# Fitting a helical minibinder to a Haliscomenobacter cohesin

A valine sits on a strand at the heart of this site, surrounded by aromatic side chains from the starting binder. It belongs to our target, the cohesin region of a cellulosome anchoring protein from Haliscomenobacter.

Target sequence: MKMYLRTIFFAFGLMLFSLTGIAQSTAITLKAEKKTASTGSKVCVNISVDNFNKMLATQYSLRWDPKVLEYTGVQGFKLPFLSKDNFGLVGIKKGFLTLVWIENNLLGADLPSGSTMYQVCFTVKGKAGSSSNISFSSSPTPFEAVNNKEQLAKVSVVNGSVTVK

Starting minibinder, 63 residues: RLSERERQEAVKELKEAWREFQEMLEEMLERGEVDDEELRRKFREFFKFFREFVFEMAREAKR

Co-folded model of the target and the binder:
């Protein structure tokens, strides 16, 4: 019998912890690639990171213009324990993708700065001369990054784009 | 202090909750029961649960 998520939310949502004075660590930087592609072609955009040290979990939203780009998938997973199951697809027709990732051993994962975490792929449906941002967003999934010392890391972003030629 | 097995089981439960959350949202959208504001509220509630779970598990693992 399936467990309904409402039961889980009710139990945990009512047990709010008031945390004050949470320590902050060095910001991680999420980066999306800038690409040029022709109408009708497939394009994959690298999503990379700086300062990803001993990270336990991260979450965020990725947004694009659905009139210009049609989501086709995620691939090229380099972050440990990352797979398609970590991505929420309910919003892809509205031009958003959500990511929720946890390091399965709860020990913390490292990626060298500049490392790719994954690629997001699209079919280009915009006309030549149009473009779409590839933007990190706190909506609907808020930015979170947590290291293995229970510290919140600030999240900085470098947005990317696909320009249609 | 949580054992490796206990941590892995807890992470498995979190991944299952995420999958169930996505199924619930798909069902609600299919029935036309959710507008954009309610969708955002549901995501906020889920990620609040997720954040609290990760912090609790990280504290238990450090003990």
């Amino acid at each position: 019998m399936k467990m309904y998520l409402r039961t889980i939310f009710f139990a945990f949502g009512l047990m709010l912890f008031s945390l004050t004075g949470i320590a902050q660590s060095t910001a991680i930087t999420l980066k999306a690639e800038k690409k040029t592609a022709s109408t009708g072609s497939k394009v994959c955009v690298n999503i990379s990171v700086d300062n990803f040290n001993k990270m336990l979990a991260t979450q965020y939203s990725l947004r694009w213009d659905p009139k210009v780009l049609e989501y086709t998938g995620v691939q090229g997973f380099k972050l440990p324990f990352l797979s398609k199951d970590n991505f929420g697809l309910v919003g892809i027709k509205k031009g958003f993708l959500t990511l929720v990732w946890i390091e399965n051993n709860l020990l913390g994962a490292d990626l060298p700065s500049g490392s790719t975490m994954y690629q997001v792929c699209f079919t280009v449906k915009g006309k030549a001369g149009s473009s779409s941002n590839i933007s990190f967003s706190s909506s609907p999934t808020p930015f979170e990054a947590v290291n293995n010392k229970e510290q919140l890391a600030k999240v900085s972003v470098v947005n990317g784009s696909v320009t249609v030629k | 202090r949580l054992s490796e097995r206990e941590r892995q089981e807890a992470v498995k439960e979190l991944k299952e909750a995420w999958r169930e959350f996505q199924e619930m949202l798909e069902e609600m959208l299919e029935r036309g029961e959710v507008d954009d504001e309610e969708l955002r509220r549901k995501f906020r509630e889920f990620f609040k649960f997720f954040r609290e779970f990760v912090f609790e598990m990280a504290r238990e693992a450090k003990r």

Every structure and outcome here is a computational prediction, and nothing has been measured.

That valine is target V100. Binder helix 1 runs along the target's loops from L106 to V90, while helix 2 crosses the strands toward E150. Each mutant is compared with the parent sequence, the best design so far.

## W18F

With W18F in place, the target is predicted to be engaged about as well as by the parent sequence, which stays. In helix 1, tryptophan hydrogen-bonds to the backbone of target D85 and touches G88 and V100. Phenylalanine has no donor and keeps only V100. The pose shifts, and new contacts elsewhere may compensate.

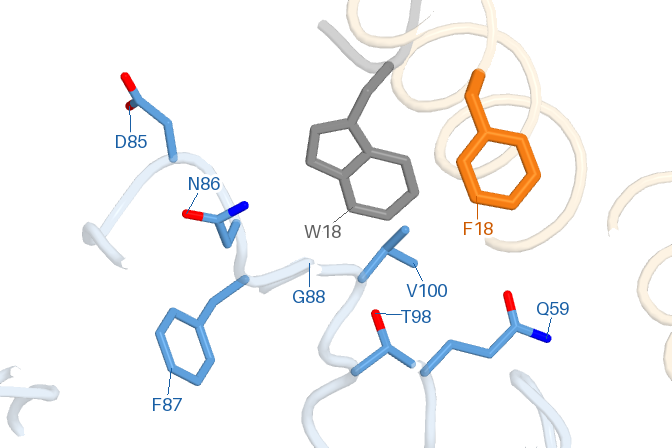
W18F near target D85, G88 and V100, with the old side chain gray, the new one orange and target residues blue. In every panel, a dashed line is a polar contact in that particular model; only those that persist from model to model count as bonds in the text.

## W18F/A58G

In silico, this mutant's affinity declines, and it is dropped. Binder A58, in helix 2, only grazes target L56 and E150 in the parent sequence. The mutant cannot be placed reliably, so contacts cannot explain the decline.

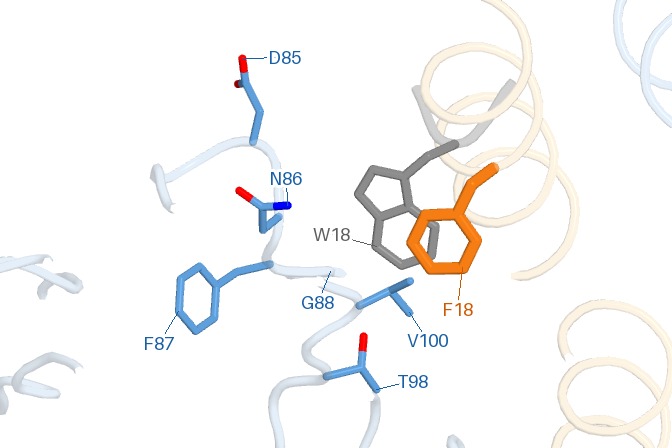
W18F beside target D85, G88 and V100.

## R40E/R59K

Predicted affinity following R40E/R59K turns out higher, giving a new parent sequence. In helix 2, R40 lies near target R63, positive against positive. Glutamate removes that repulsion, hydrogen-bonds to target S139 and still touches P140. K59 stays against target E150 but loses arginine's backbone hydrogen bond. Charge relief is the likelier cause, though neither mutation is tested alone.

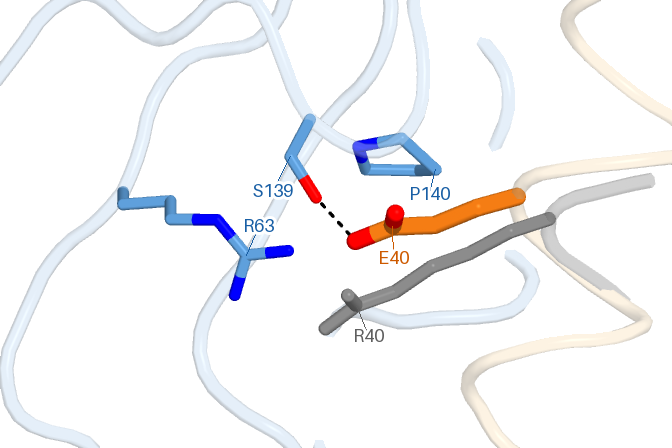
R40E among target R63, S139 and P140.

## E13N/E56Q

The modelled mutant engages the target about as well as the parent sequence and is not kept. Both positions are peripheral: binder residue 13 loses a faint touch on target F12, and residue 56 gains one on M15.

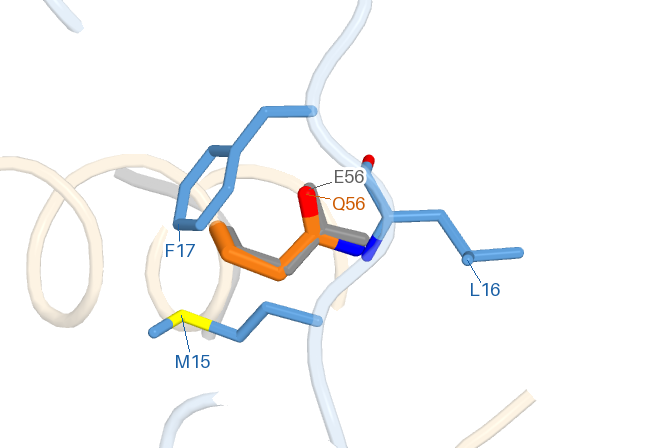
E56Q near target M15, L16 and F17.

## A58G

Computed affinity improves with A58G, and it is carried forward. Alanine now rests on target E150, whereas glycine hardly reaches E150 or L56. Meanwhile, binder F53 gains target I102 and V54 gains V146. Removing the methyl group may let helix 2 settle closer, despite glycine's usual cost to a helix.

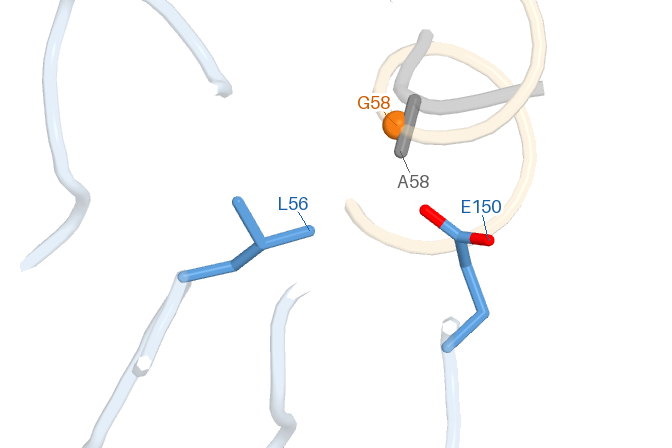
A58G beside target L56 and E150.

## V11A

Predicted binding following V11A is weaker, so V11 stays. This helix 1 valine lies against target N104 and L106, but alanine reaches only N104. Binder K15 also loses its hydrogen bond to N104. Valine's bulk probably helps seat the helix on this loop.

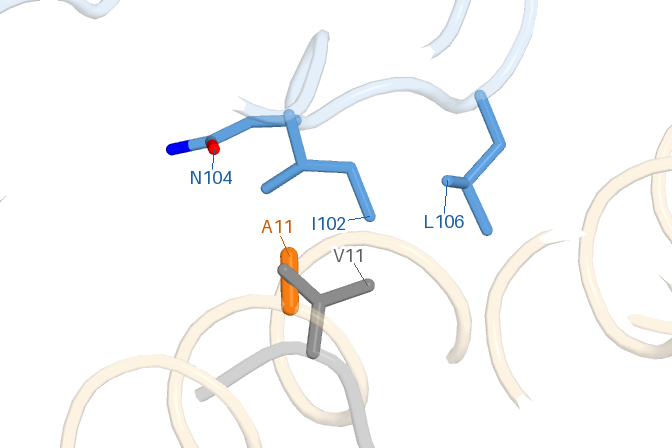
V11A facing target I102, N104 and L106.

## R19V/L29V

With R19V/L29V, the model has the target engaged better, and both helix 1 mutations join the parent sequence. R19 has no lasting contact, whereas valine touches target D85. V29 retains leucine's contact with target V90, which binder E26 now also reaches. A snugger fit is plausible, but the credit cannot be divided.

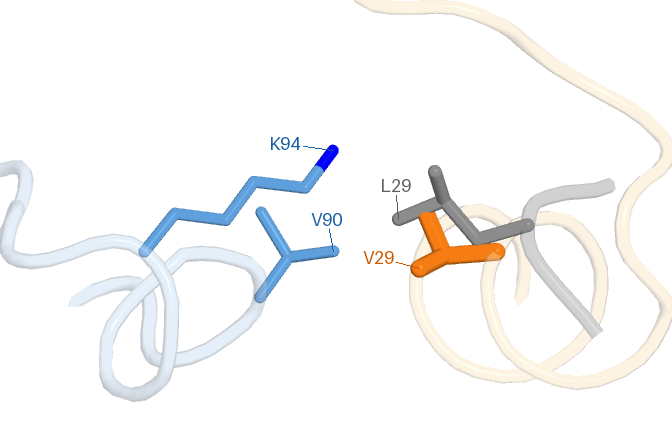
L29V near target V90 and K94.

## F55V/K59Y

In silico, affinity falls sharply, and the pair is discarded. In helix 2, F55 covers target L19, V146 and L152. Valine keeps L19 and touches E150 but leaves the other two. Y59 stays on E150 and adds a backbone hydrogen bond. Uncovering the hydrophobic V146/L152 patch probably hurts, although losing a positive charge beside E150 could also matter.

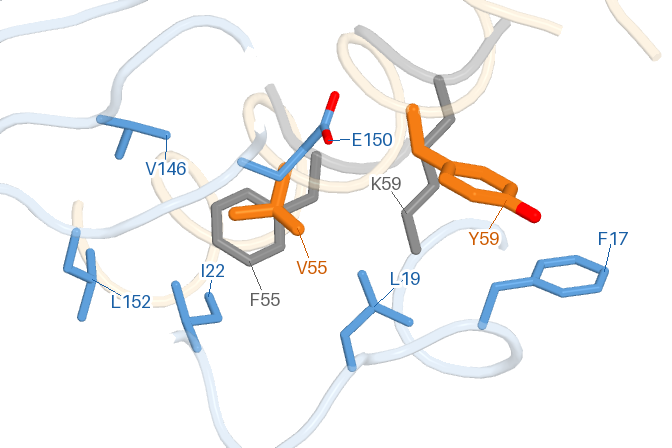
F55V/K59Y near target L19, V146, E150 and L152.

## E4K

Predicted affinity following E4K is essentially unchanged, and the parent sequence stands. Neither side chain holds a contact from the start of helix 1, so the charge reversal probably has little to act on.

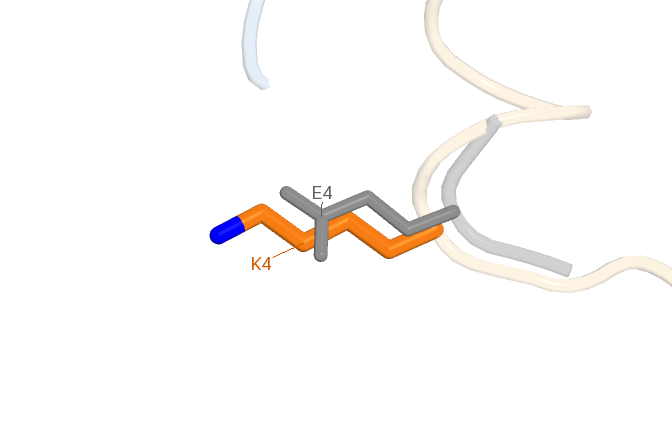
E4K, with no target residue close enough to draw.

## F49W/K62N

This mutant is modelled to engage the target less well and is set aside. Binder residue 49 trades F12 for L5 in the target's hydrophobic N-terminal stretch. K62 forms a salt bridge with target E150 and hydrogen-bonds to the N148 backbone. Neutral asparagine touches N148 and bonds to the L106 backbone instead. The missing bridge may contribute, as may contacts lost by binder F50, F53 and V54.

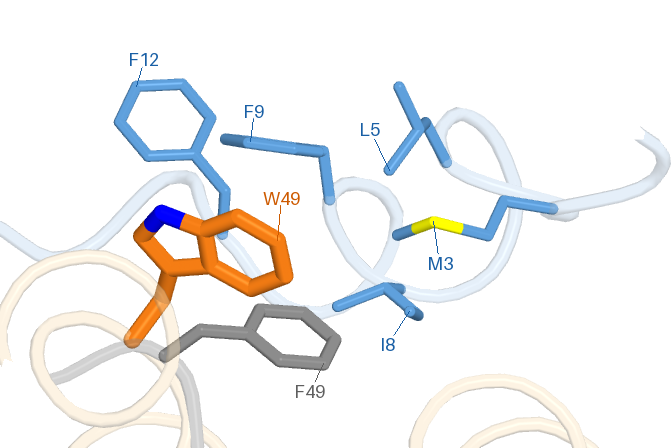
F49W beside target L5, I8, F9 and F12.

## L14A/F47L

Computed affinity is on par with the parent sequence, which is retained. Binder L14 only brushes target I102, so alanine gives up little. In helix 2, F47 spans target Q59, V100, T141 and P142, while leucine keeps Q59 and T141. The ring seems dispensable, though a new hydrogen bond from binder W18 to the target N86 backbone may mask a cost.

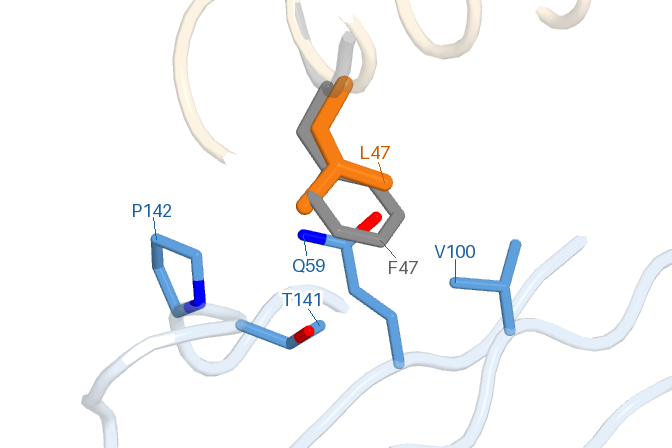
F47L among target Q59, V100, T141 and P142.

## W18F

On the current parent sequence, predicted affinity following W18F turns out lower, so tryptophan stays. Phenylalanine touches target N86, F87 and V100 but forfeits the D85 backbone bond, and binder F47 loses P142. The same mutation was neutral earlier, suggesting that its effect depends on its surroundings.

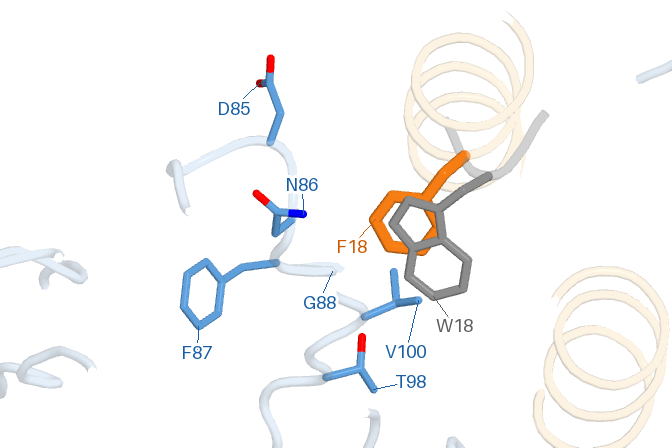
W18F beside target D85, N86, F87 and V100.

## W18N/E20Y

With W18N/E20Y, predicted engagement is worse, and neither is kept. Asparagine scarcely reaches target D85 or V100, losing tryptophan's hydrogen bond and packing. Binder residue 20 merely moves from target K2 to M1. Lost bulk at position 18 is the likelier cause.

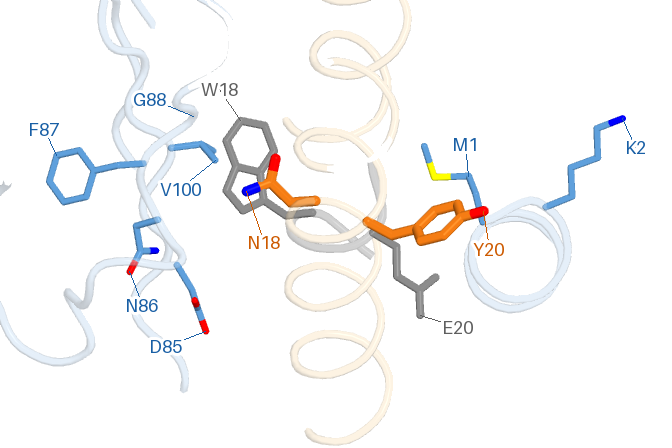
W18N/E20Y near target M1, K2, D85 and V100.

## Q22N/K42M

In silico, affinity improves, and this mutant becomes the parent sequence. Binder residue 22 touches target G88 before and after, and residue 42 has no stable contact either way. These contacts do not explain the gain. It may be indirect, since binder W18 now bonds to the target N86 backbone and reaches T98.

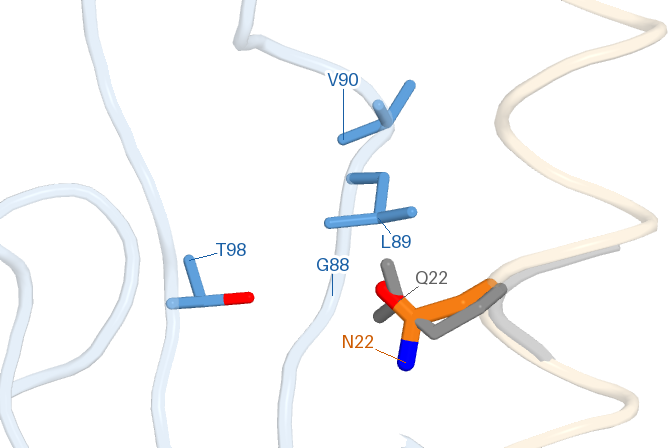
Q22N near target G88, L89, V90 and T98.

## W18F/F47G

Predicted affinity following W18F/F47G is higher, and both are carried forward. F18 gives up the N86 backbone bond and T98, lying against target N86, F87 and V100. Glycine surrenders all of F47's packing, but its backbone hydrogen-bonds to target Q59. Since W18F alone never helped, clearing the ring at 47 may allow a closer fit, although F47G is not tested separately.

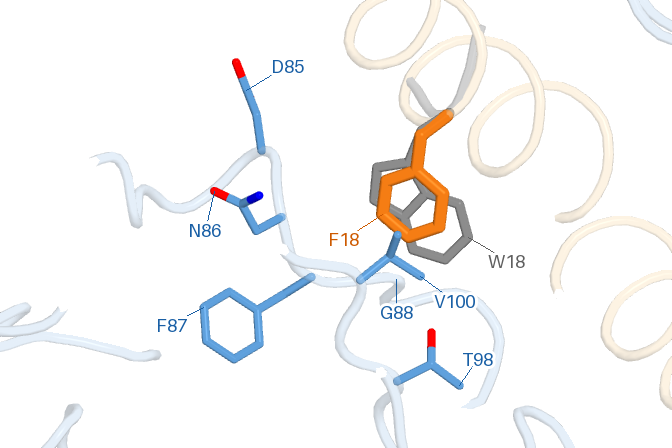
W18F near target N86, F87 and V100, with the old binder laid onto the new pose.

## V54D

With V54D, the modelled binder engages the target less well, so valine remains. V54, in helix 2, nestles among target L56, A57, I102 and V146. Aspartate keeps only A57 and sits near the negative E144. Putting a charge in this greasy pocket probably costs both packing and hydration, and adds repulsion.

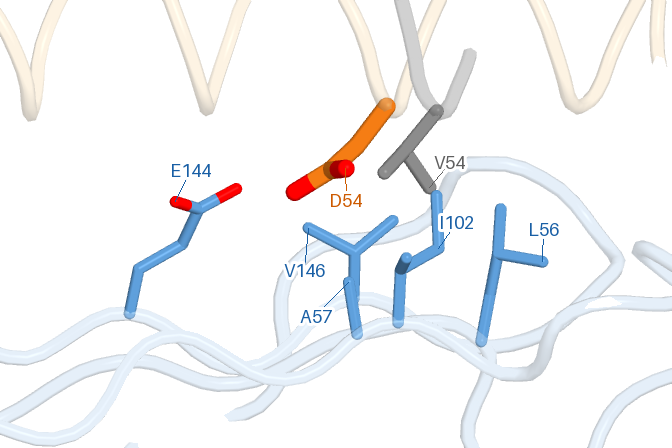
V54D among target L56, A57, I102, E144 and V146.

## F43I/K62R

Computed affinity improves, and both helix 2 mutations are kept. Isoleucine retains target F96 and P140, exchanging V90 and T98 for T141, while binder L39 takes up V90. R62 preserves the E150 salt bridge and trades the N148 backbone bond for contact with K149. Binder E40 swaps its S139 hydrogen bond for a salt bridge with target R63. Either mutation could drive the gain.

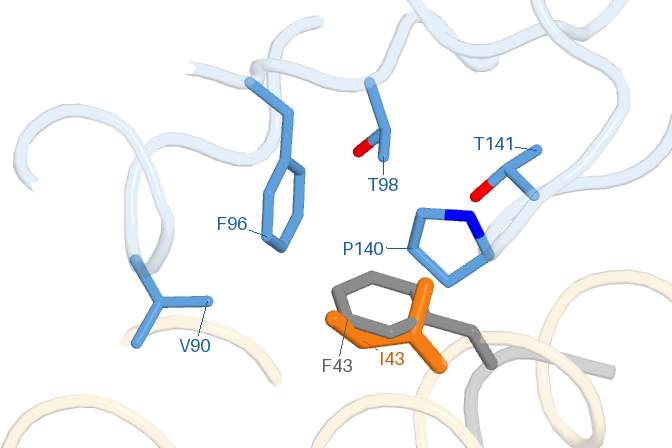
F43I among target V90, F96, T98, P140 and T141.

## What this target wants from a binder

That last mutant is the best overall, with a confidently modelled interface and predicted binding far better than the starting design's.

Final sequence: RLSERERQEAVKELKEAFVEFNEMLEEMVERGEVDDEELERMIREFGKFFREFVFEMGKEARR

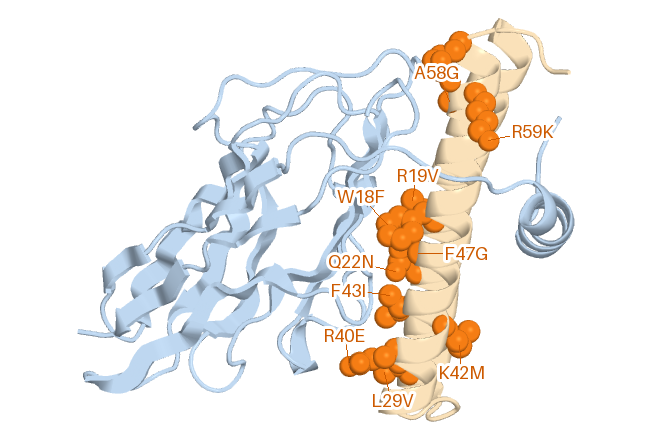
The final complex, with the target pale blue, the binder pale orange and side chains that differ from the start as orange spheres.

The predictions favor hydrophobic cover across the site. On helix 1, that means V11 against target I102 and L106, an aromatic residue at 18 over V100, and aliphatic residues at 25 and 29 on V90. On helix 2, it means I43 by target F96, F50 over V100, V54 in the L56/A57/V146 pocket and F55 on V146 and L152. Bulk is not always preferred: glycine is favored at 58, and at 47 when paired with F18.

Around the rim, the predictions favor complementary charges: binder D36 and E40 opposite target K94 and R63, and binder R51 and R62 opposite E144 and E150.

They disfavor aspartate at 54 and alanine at 11. Less certainly, because those changes came in pairs, they disfavor small residues at 18 or 55, a positive charge at 40 and a neutral residue at 62.